# Substitutions at the interface of a minibinder and a Clostridium DUF4364 protein

The target was a DUF4364 family protein from Clostridium. The site lay along a helix near its C-terminus and extended to the end of an earlier helix and the adjoining loop.

Target sequence: MFEIKDNNDVDFTQRPNPIPYNYRLSYKVSQICLILKLSVARGGVSMTKIQMLASALLSDKEAERLVDLTNGFSWNYLVRYDPTVIRALKYGLFDGLIIQQDNEKYRLSDKGKEFVRKIQNDKTLMIREKEFLNTYSQKLTENVINMLMVQWRYDDVNNK

Starting minibinder, 69 residues: MEEVIEFLRKYLSEKKPKEGKNGVLIKLAEYYVEKGNEKMYKRLASFVIINASEEEVKELLEEILKEAQ

Folding the sequences together gives this model.
């Protein structure tokens, strides 16, 4: 279950505070840090944005749902709150890679920025994640998220 | 409805409105959510999602103003 892929074994020198028994958590922490780096906007990155981008990175199907949203093909987007993202965020906070601001949004610390720089400089690491985030993370704007939050209020009011 | 008419007339008459195009759309969406108008909310939401142009937003707002009269 904790098998290391051949490409990951070649790059054995760096994981964010590697945990000997849980390589999936280390990967998710790395993914979240990459999201924070490539999605940063004024005021930090919200939990909602982190969850949406992390979900899109899970599969081609989830990526397509986000792409359809940002292209206006579907405005009904349900945010799936993934506990593994929350756990990775907590771990990144504990390790000092991630900072939660007073407005509850997240950003990278200086340690986190250095960690992500190593990932970005290695052309063999997280290629699909980098390509997707560089293309689509900026299309998921504060305005789009704010509109979705209006929709969620609408669902609550009308269902009561 | 008179509130929407007055709001739209002010926004459309200004050469350099303080409120950005997407901010106006979001404010209108909040109004229509409060009134339970799902159709209008979805219409406004689609323009925000695609980041519709200033001209496209203005045309939509003029249409809404015309319908409100």
């Amino acid at each position: 279950m904790f098998e290391i892929k051949d490409n990951n074994d070649v790059d054995f020198t760096q994981r964010p505070n590697p945990i000997p028994y849980n390589y999936r958590l280390s990967y998710k922490v790395s993914q979240i840090c990459l999201i924070l780096k490539l999605s940063v906007a004024r005021g930090g990155v919200s939990m909602t944005k982190i969850q949406m981008l992390a979900s899109a990175l899970l599969s081609d199907k989830e990526a397509e749902r986000l792409v359809d949203l940002t292209n206006g093909f579907s405005w009904n987007y349900l945010v799936r709150y993934d506990p593994t993202v929350i756990r990775a965020l907590k771990y990144g906070l504990f390790d000092g890679l991630i900072i939660q601001q007073d407005n509850e949004k997240y950003r990278l610390s200086d340690k986190g920025k250095e960690f992500v720089r190593k990932i970005q400089n290695d052309k063999t690491l997280m290629i699909r994640e980098k390509e997707f985030l560089n293309t689509y993370s900026q299309k998921l704007t504060e305005n789009v998220i704010n509109m979705l939050m209006v929709q969620w209020r609408y669902d609550d009011v009308n269902n009561k | 409805m008179e509130e929407v008419i007055e709001f739209l007339r002010k926004y459309l008459s200004e050469k350099k409105p303080k409120e950005g195009k997407n901010g106006v759309l979001i404010k209108l969406a909040e109004y229509y959510v409060e009134k339970g108008n799902e159709k209008m909310y979805k219409r406004l939401a689609s323009f925000v999602i695609i980041n519709a142009s200033e001209e496209e937003v203005k045309e939509l707002l003029e249409e809404i103003l015309k319908e409100a009269q």

All structures and binding effects described here were predicted by a model, and none was observed in an experiment.

The binder met the site with its second and third helices. Helix 2 ran along target Asn143, Met147, Val150, Arg153 and Tyr154, while helix 3 covered part of the same stretch and reached across to target Leu69, Thr70 and Trp75. Each design was made from, and compared with, the best one so far, called the working design.

## 1. p.Val48Thr

Binder Val48, on helix 3, rested against target Asn143 and Met147. Its replacement by threonine was computed to be favorable and was carried forward. Thr48 kept both neighbors and added target Val144, while binder Ile26 lost contact with Asn143. Threonine has the branched shape of valine with a hydroxyl in place of a methyl, which probably suited a position beside a polar amide.

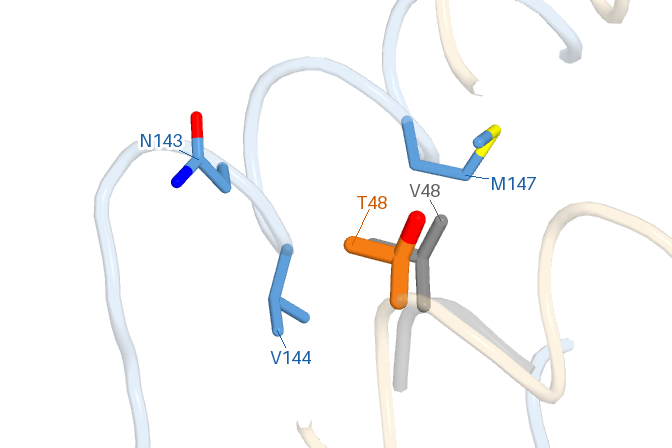
The p.Val48Thr substitution, with the old side chain in gray, the new one in orange, and target Asn143, Val144 and Met147 in blue. These views use one predicted model apiece and draw its polar contacts as dashes; the text follows the consensus of the predictions, so the two can differ.

## 2. p.Leu25Asp

Binder Leu25, on helix 2, only grazed target Met147. Aspartate here was computed to be strongly unfavorable, and the binder could no longer be placed reliably on the target. So slight a contact hardly explained the loss. Leucine may have supported the binder's own helical packing, a job to which a short, charged side chain is poorly suited.

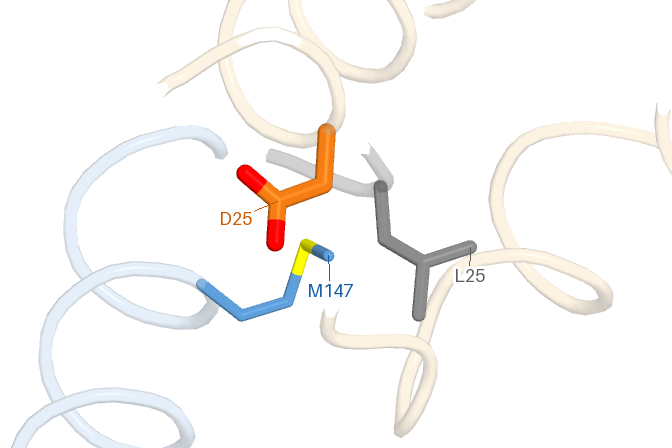
The p.Leu25Asp variant laid onto the working design's pose, beside target Met147.

## 3. p.Tyr41Ser

Binder Tyr41, on helix 3, lay against target Met147, Val150 and Gln151 and donated a hydrogen bond to the Met147 backbone. The change to serine was computed to be very unfavorable, leaving no trustworthy model of the complex. Serine retains a hydroxyl, but presumably could neither carry it as far as the target backbone nor fill the space vacated by the ring.

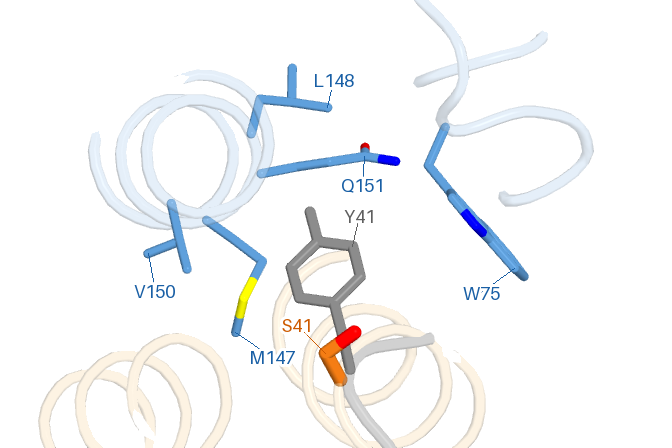
The p.Tyr41Ser variant superimposed on the working design, with target Trp75, Met147, Leu148, Val150 and Gln151.

## 4. p.Ala29Glu + p.Glu34Arg + p.Leu44Phe

On binder helix 2, Ala29 sat against target Met147 and Glu34 had no consistent partner; on helix 3, Leu44 just brushed Met147. Together the substitutions were computed to be strongly unfavorable, and no dependable binding mode emerged. A glutamate crowded against the methionine was a plausible cause, but its effect could not be separated from the other changes.

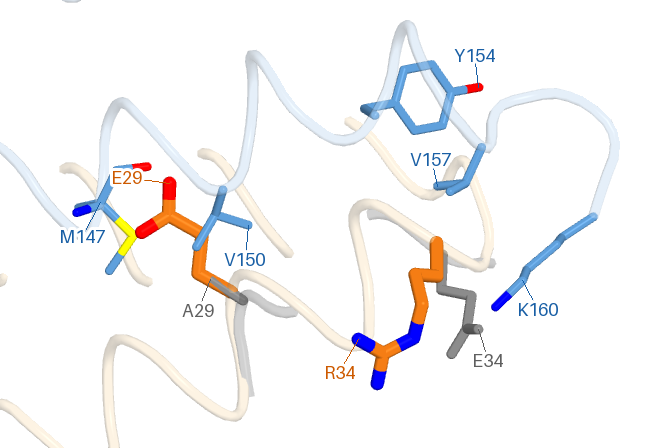
The p.Ala29Glu + p.Glu34Arg substitutions laid onto the working design's pose, with target residues including Met147, Val150 and Tyr154.

## 5. p.Glu30Gly + p.Glu34Lys + p.Ile49Val

On binder helix 2, Glu30 touched target Val150 and formed a salt bridge with Arg153, while Glu34 made no lasting contact. Binder Ile49, on helix 3, met target Leu69, Thr70 and Trp75. This combination was computed to be highly favorable and became the working design.

Gly30 only skimmed target Val150 and Tyr154, Lys34 lay against Tyr154, and Val49 kept Trp75 while exchanging its other partners for Asn71 and Gly72. Elsewhere, binder Val33 gained target Gln151, binder Tyr41 lost Val150, and binder Lys42 lost Trp75. The salt bridge was evidently dispensable in this setting. Smaller residues at 30 and 49 may have let the helices settle more comfortably, and lysine's long chain and positive charge can suit an aromatic ring, but no single substitution could be given the credit.

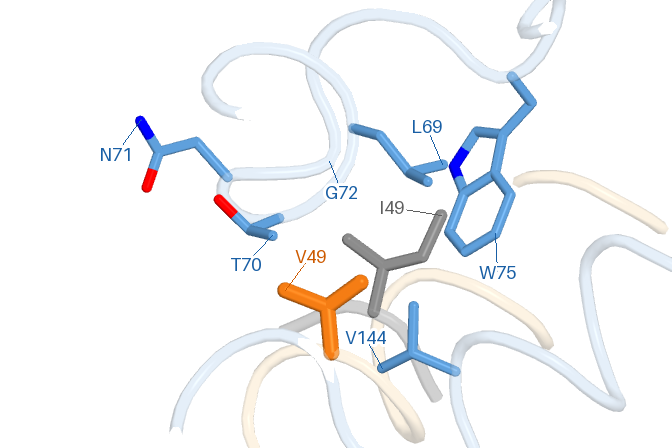
The p.Ile49Val substitution among target Leu69, Thr70, Asn71, Gly72, Trp75 and Val144.

## 6. p.Ile26Arg

Binder Ile26, on helix 2, made a hydrophobic contact with target Met147. Arginine was computed to be unfavorable by a wide margin. It hydrogen-bonded to target Asn143 and stretched across Asn146, Met147 and Val150, but the binder shifted: its Tyr41 lost a hydrogen bond to target Gln151, and its Val49 came away from Trp75. Accommodating the larger side chain seemed to cost more on helix 3 than it gained locally.

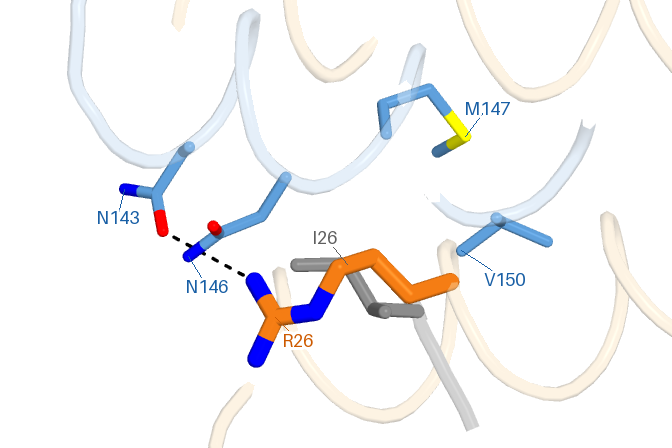
The p.Ile26Arg substitution with target Asn143, Asn146, Met147 and Val150.

## 7. p.Tyr41Gln

In the working design, binder Tyr41 now touched target Trp75, Met147 and Gln151, with hydrogen bonds to Gln151 and the Met147 backbone. Glutamine in its place was computed to be strongly unfavorable, and the binder's position became uncertain. Although longer than serine and able to form hydrogen bonds, glutamine probably could not stand in for a broad, rigid ring.

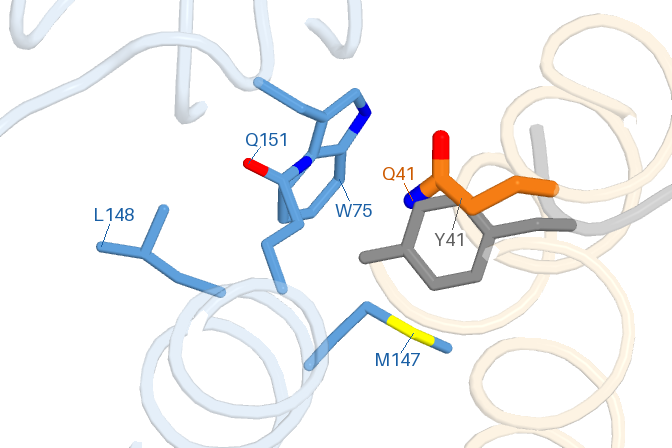
The p.Tyr41Gln substitution with target Trp75, Met147, Leu148 and Gln151.

## 8. p.Lys34Leu

Binder Lys34 leaned on target Tyr154 at one end of the site. Exchanging it for leucine was computed to be very unfavorable, with no reliable arrangement of the complex. Hydrophobicity alone was apparently insufficient beside this tyrosine; lysine's reach, its charge or its tolerance of solvent may have mattered.

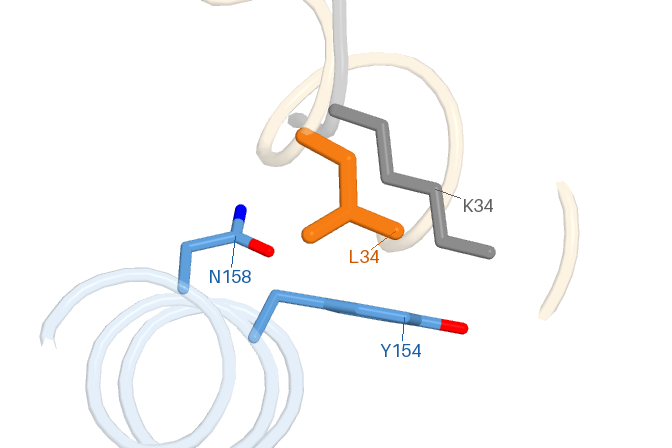
The p.Lys34Leu variant overlaid on the working design, near target Tyr154 and Asn158.

## 9. p.Ala45Asn

The methyl group of binder Ala45, on helix 3, was tucked against target Trp75 and Met147. The asparagine design was computed to be strongly unfavorable and could not be positioned with confidence. There was probably little room between these large nonpolar residues, and an amide would have shed water there with few hydrogen bonds in return.

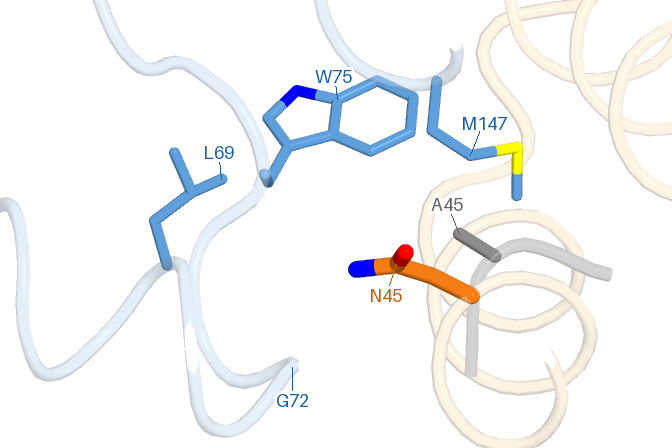
The p.Ala45Asn substitution with target Leu69, Gly72, Trp75 and Met147.

## 10. p.Leu44Lys

Binder Leu44 had only a glancing contact with target Met147. Lysine at this position was computed to be highly unfavorable, and the model gave no convincing complex. The target contacts did not account for so large an effect. The leucine may have helped hold the binder's helices together, in surroundings where a charge would be costly.

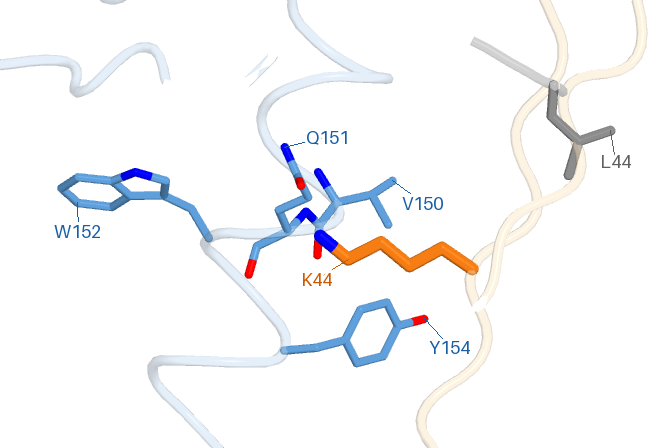
The p.Leu44Lys variant laid onto the working design's pose, with target Val150, Gln151, Trp152 and Tyr154.

## 11. p.Ile26Tyr

Binder Ile26 still rested on target Met147. Tyrosine was computed to be very unfavorable, and its contacts could not be assigned reliably. Taken with the arginine result, this suggested that the position needed a compact aliphatic side chain and coped poorly with a long one ending in a polar group.

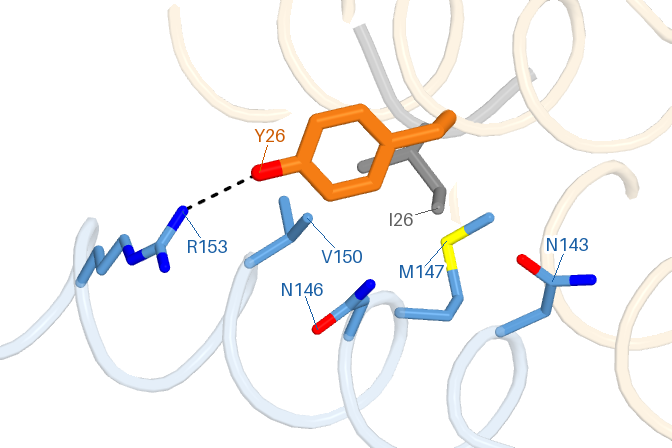
The p.Ile26Tyr substitution with target Asn143, Asn146, Met147, Val150 and Arg153.

## 12. p.Ser46Asn

Binder Ser46, on helix 3, had no persistent contact with the target. Asparagine was computed to be favorable and joined the working design. Asn46 formed a hydrogen bond with target Trp75, while binder Thr48 lost its contact with Met147. A somewhat larger polar residue may have fitted this edge of the interface better, though the appearance of the hydrogen bond did not prove that it caused the gain.

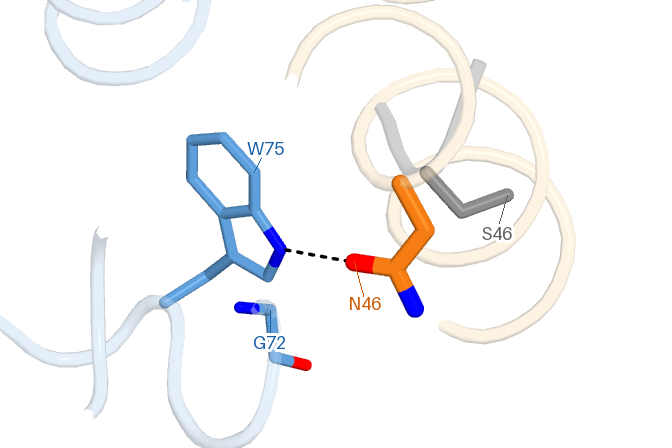
The p.Ser46Asn substitution beside target Gly72 and Trp75.

## 13. p.Asn22Phe + p.Gly30Met + p.Val33Thr

Along binder helix 2, Asn22 touched target Asn143, Gly30 came just within reach of Val150, and Val33 sat against Val150 and Gln151. The set was computed to be strongly unfavorable and yielded no well-defined complex. Added bulk at 22 and 30 could have held the helix off the target, or a hydroxyl at 33 could have spoiled nonpolar packing; this design could not distinguish those explanations.

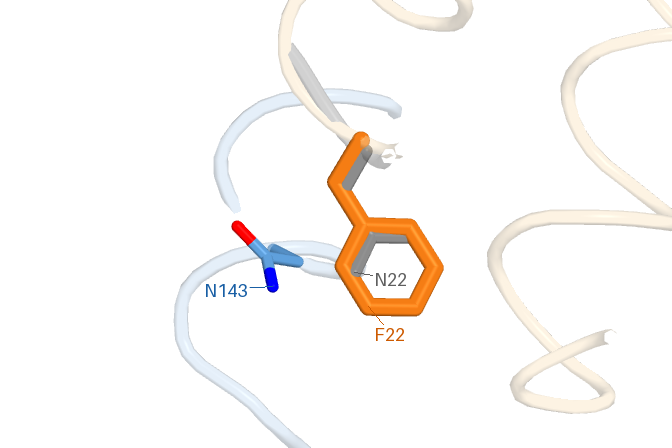
The p.Asn22Phe substitution superimposed on the working design's pose, beside target Asn143.

## 14. p.Ala29Ser

Binder Ala29 presented its methyl group to target Met147. The change to serine was computed to be unfavorable by a large amount. Ser29 still touched Met147, so the contacts alone offered no explanation. A likely reason was the cost of burying a hydroxyl against a nonpolar side chain, perhaps compounded by serine's weaker tendency to form a helix.

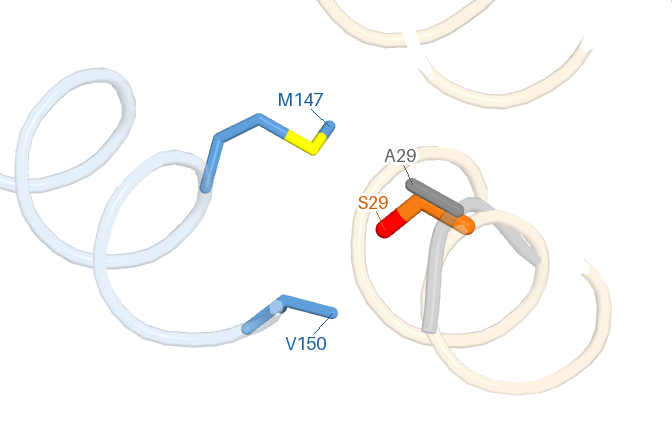
The p.Ala29Ser substitution with target Met147 and Val150.

## 15. p.Asn22Gln

Binder Asn22 lay against target Asn143, at the opposite end of the target helix from Tyr154. Lengthening it to glutamine was computed to be very unfavorable. Gln22 kept the local contact, but binder Tyr41 lost its hydrogen bond to target Gln151. The extra methylene may have altered the binder's seating enough to be felt farther along the interface.

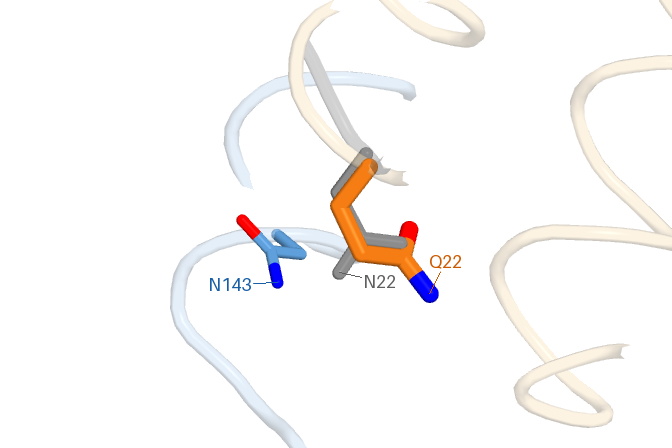
The p.Asn22Gln substitution beside target Asn143.

## 16. p.Leu25Phe

Binder Leu25 remained at the fringe of target Met147. Phenylalanine was computed to be strongly unfavorable, even though it made fuller contact with Met147 and binder Ile26 gained target Val150. Those additions did not explain the result. Since aspartate had also fared badly, leucine's particular size and shape may have mattered to the binder's internal packing.

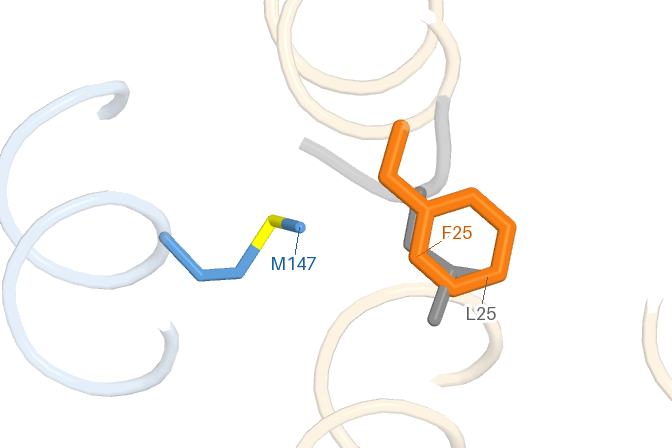
The p.Leu25Phe substitution beside target Met147.

## 17. p.Tyr41Thr

Binder Tyr41 continued to bridge target Trp75, Met147 and Gln151, hydrogen-bonding to Gln151 and the Met147 backbone. With threonine, the design was computed to be highly unfavorable and had no credible placement. Serine, glutamine and threonine all pointed to the same inference: polarity was not enough without the ring's surface and reach.

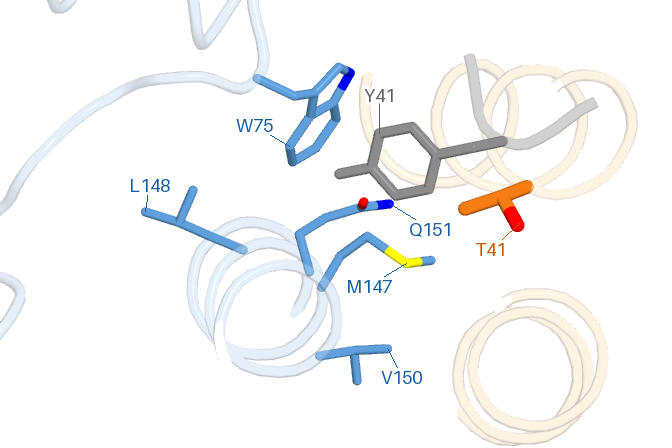
The p.Tyr41Thr substitution with target Trp75, Met147, Leu148, Val150 and Gln151.

## 18. p.Asn46His

Binder Asn46 was hydrogen-bonded to target Trp75. Histidine was computed to be about neutral, and the working design kept asparagine. His46 made no stable target contact, while binder Thr48 regained Met147. Either the restored packing offset the lost hydrogen bond, or that bond had contributed little in the first place.

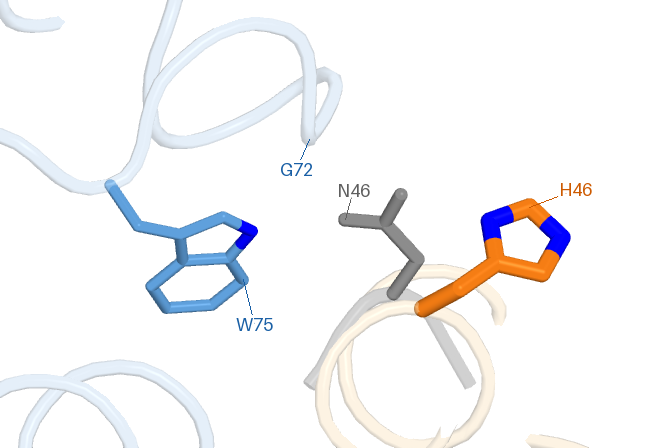
The p.Asn46His substitution beside target Gly72 and Trp75.

## The resulting binder and the target's preferences

The best overall was design 12, which carried p.Glu30Gly + p.Glu34Lys + p.Ser46Asn + p.Val48Thr + p.Ile49Val. It was computed to be far more favorable than the starting binder, and its interface was predicted with confidence.

Final sequence: MEEVIEFLRKYLSEKKPKEGKNGVLIKLAGYYVKKGNEKMYKRLANFTVINASEEEVKELLEEILKEAQ

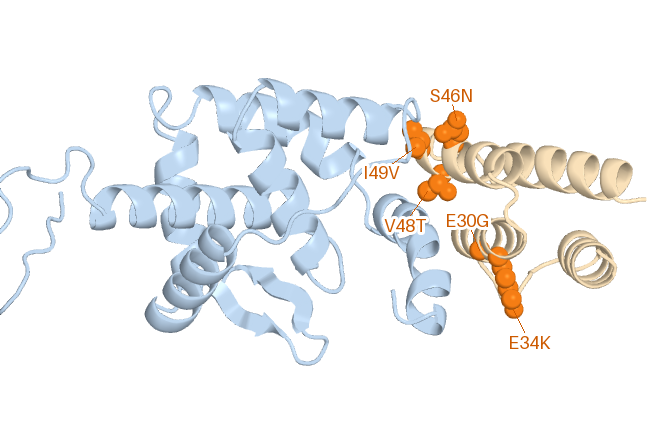
The whole final complex, with the target in pale blue, the binder in pale orange, and side chains that differ from the start as orange spheres.

The predictions favored a close, largely nonpolar fit around target Met147: a compact aliphatic residue at binder position 26, alanines at 29 and 45, and tyrosine at 41. That tyrosine linked target Trp75 to Met147 and Gln151 through packing and hydrogen bonds. Binder Leu25 and Leu44 were best retained despite their marginal contacts, possibly because they supported the fold.

Around this center, the predictions favored short polar residues, binder Asn22 and Thr48, beside target Asn143, and either asparagine or histidine at binder position 46 near target Trp75. Binder Val33 covered target Val150 and Gln151, although it was never varied alone. Binder Gly30, Lys34 and Val49 were favored as a group, with the lysine on target Tyr154 and the valine against Asn71, Gly72 and Trp75.

The changes to avoid, on these predictions, were smaller polar replacements for binder Tyr41, polar groups at 29 or 45, longer side chains at 22 or 26, aspartate or phenylalanine at 25, lysine at 44, and leucine at 34. Extra contacts were a poor guide by themselves, since larger residues at 25 and 26 touched more of the target while predicted binding became much worse.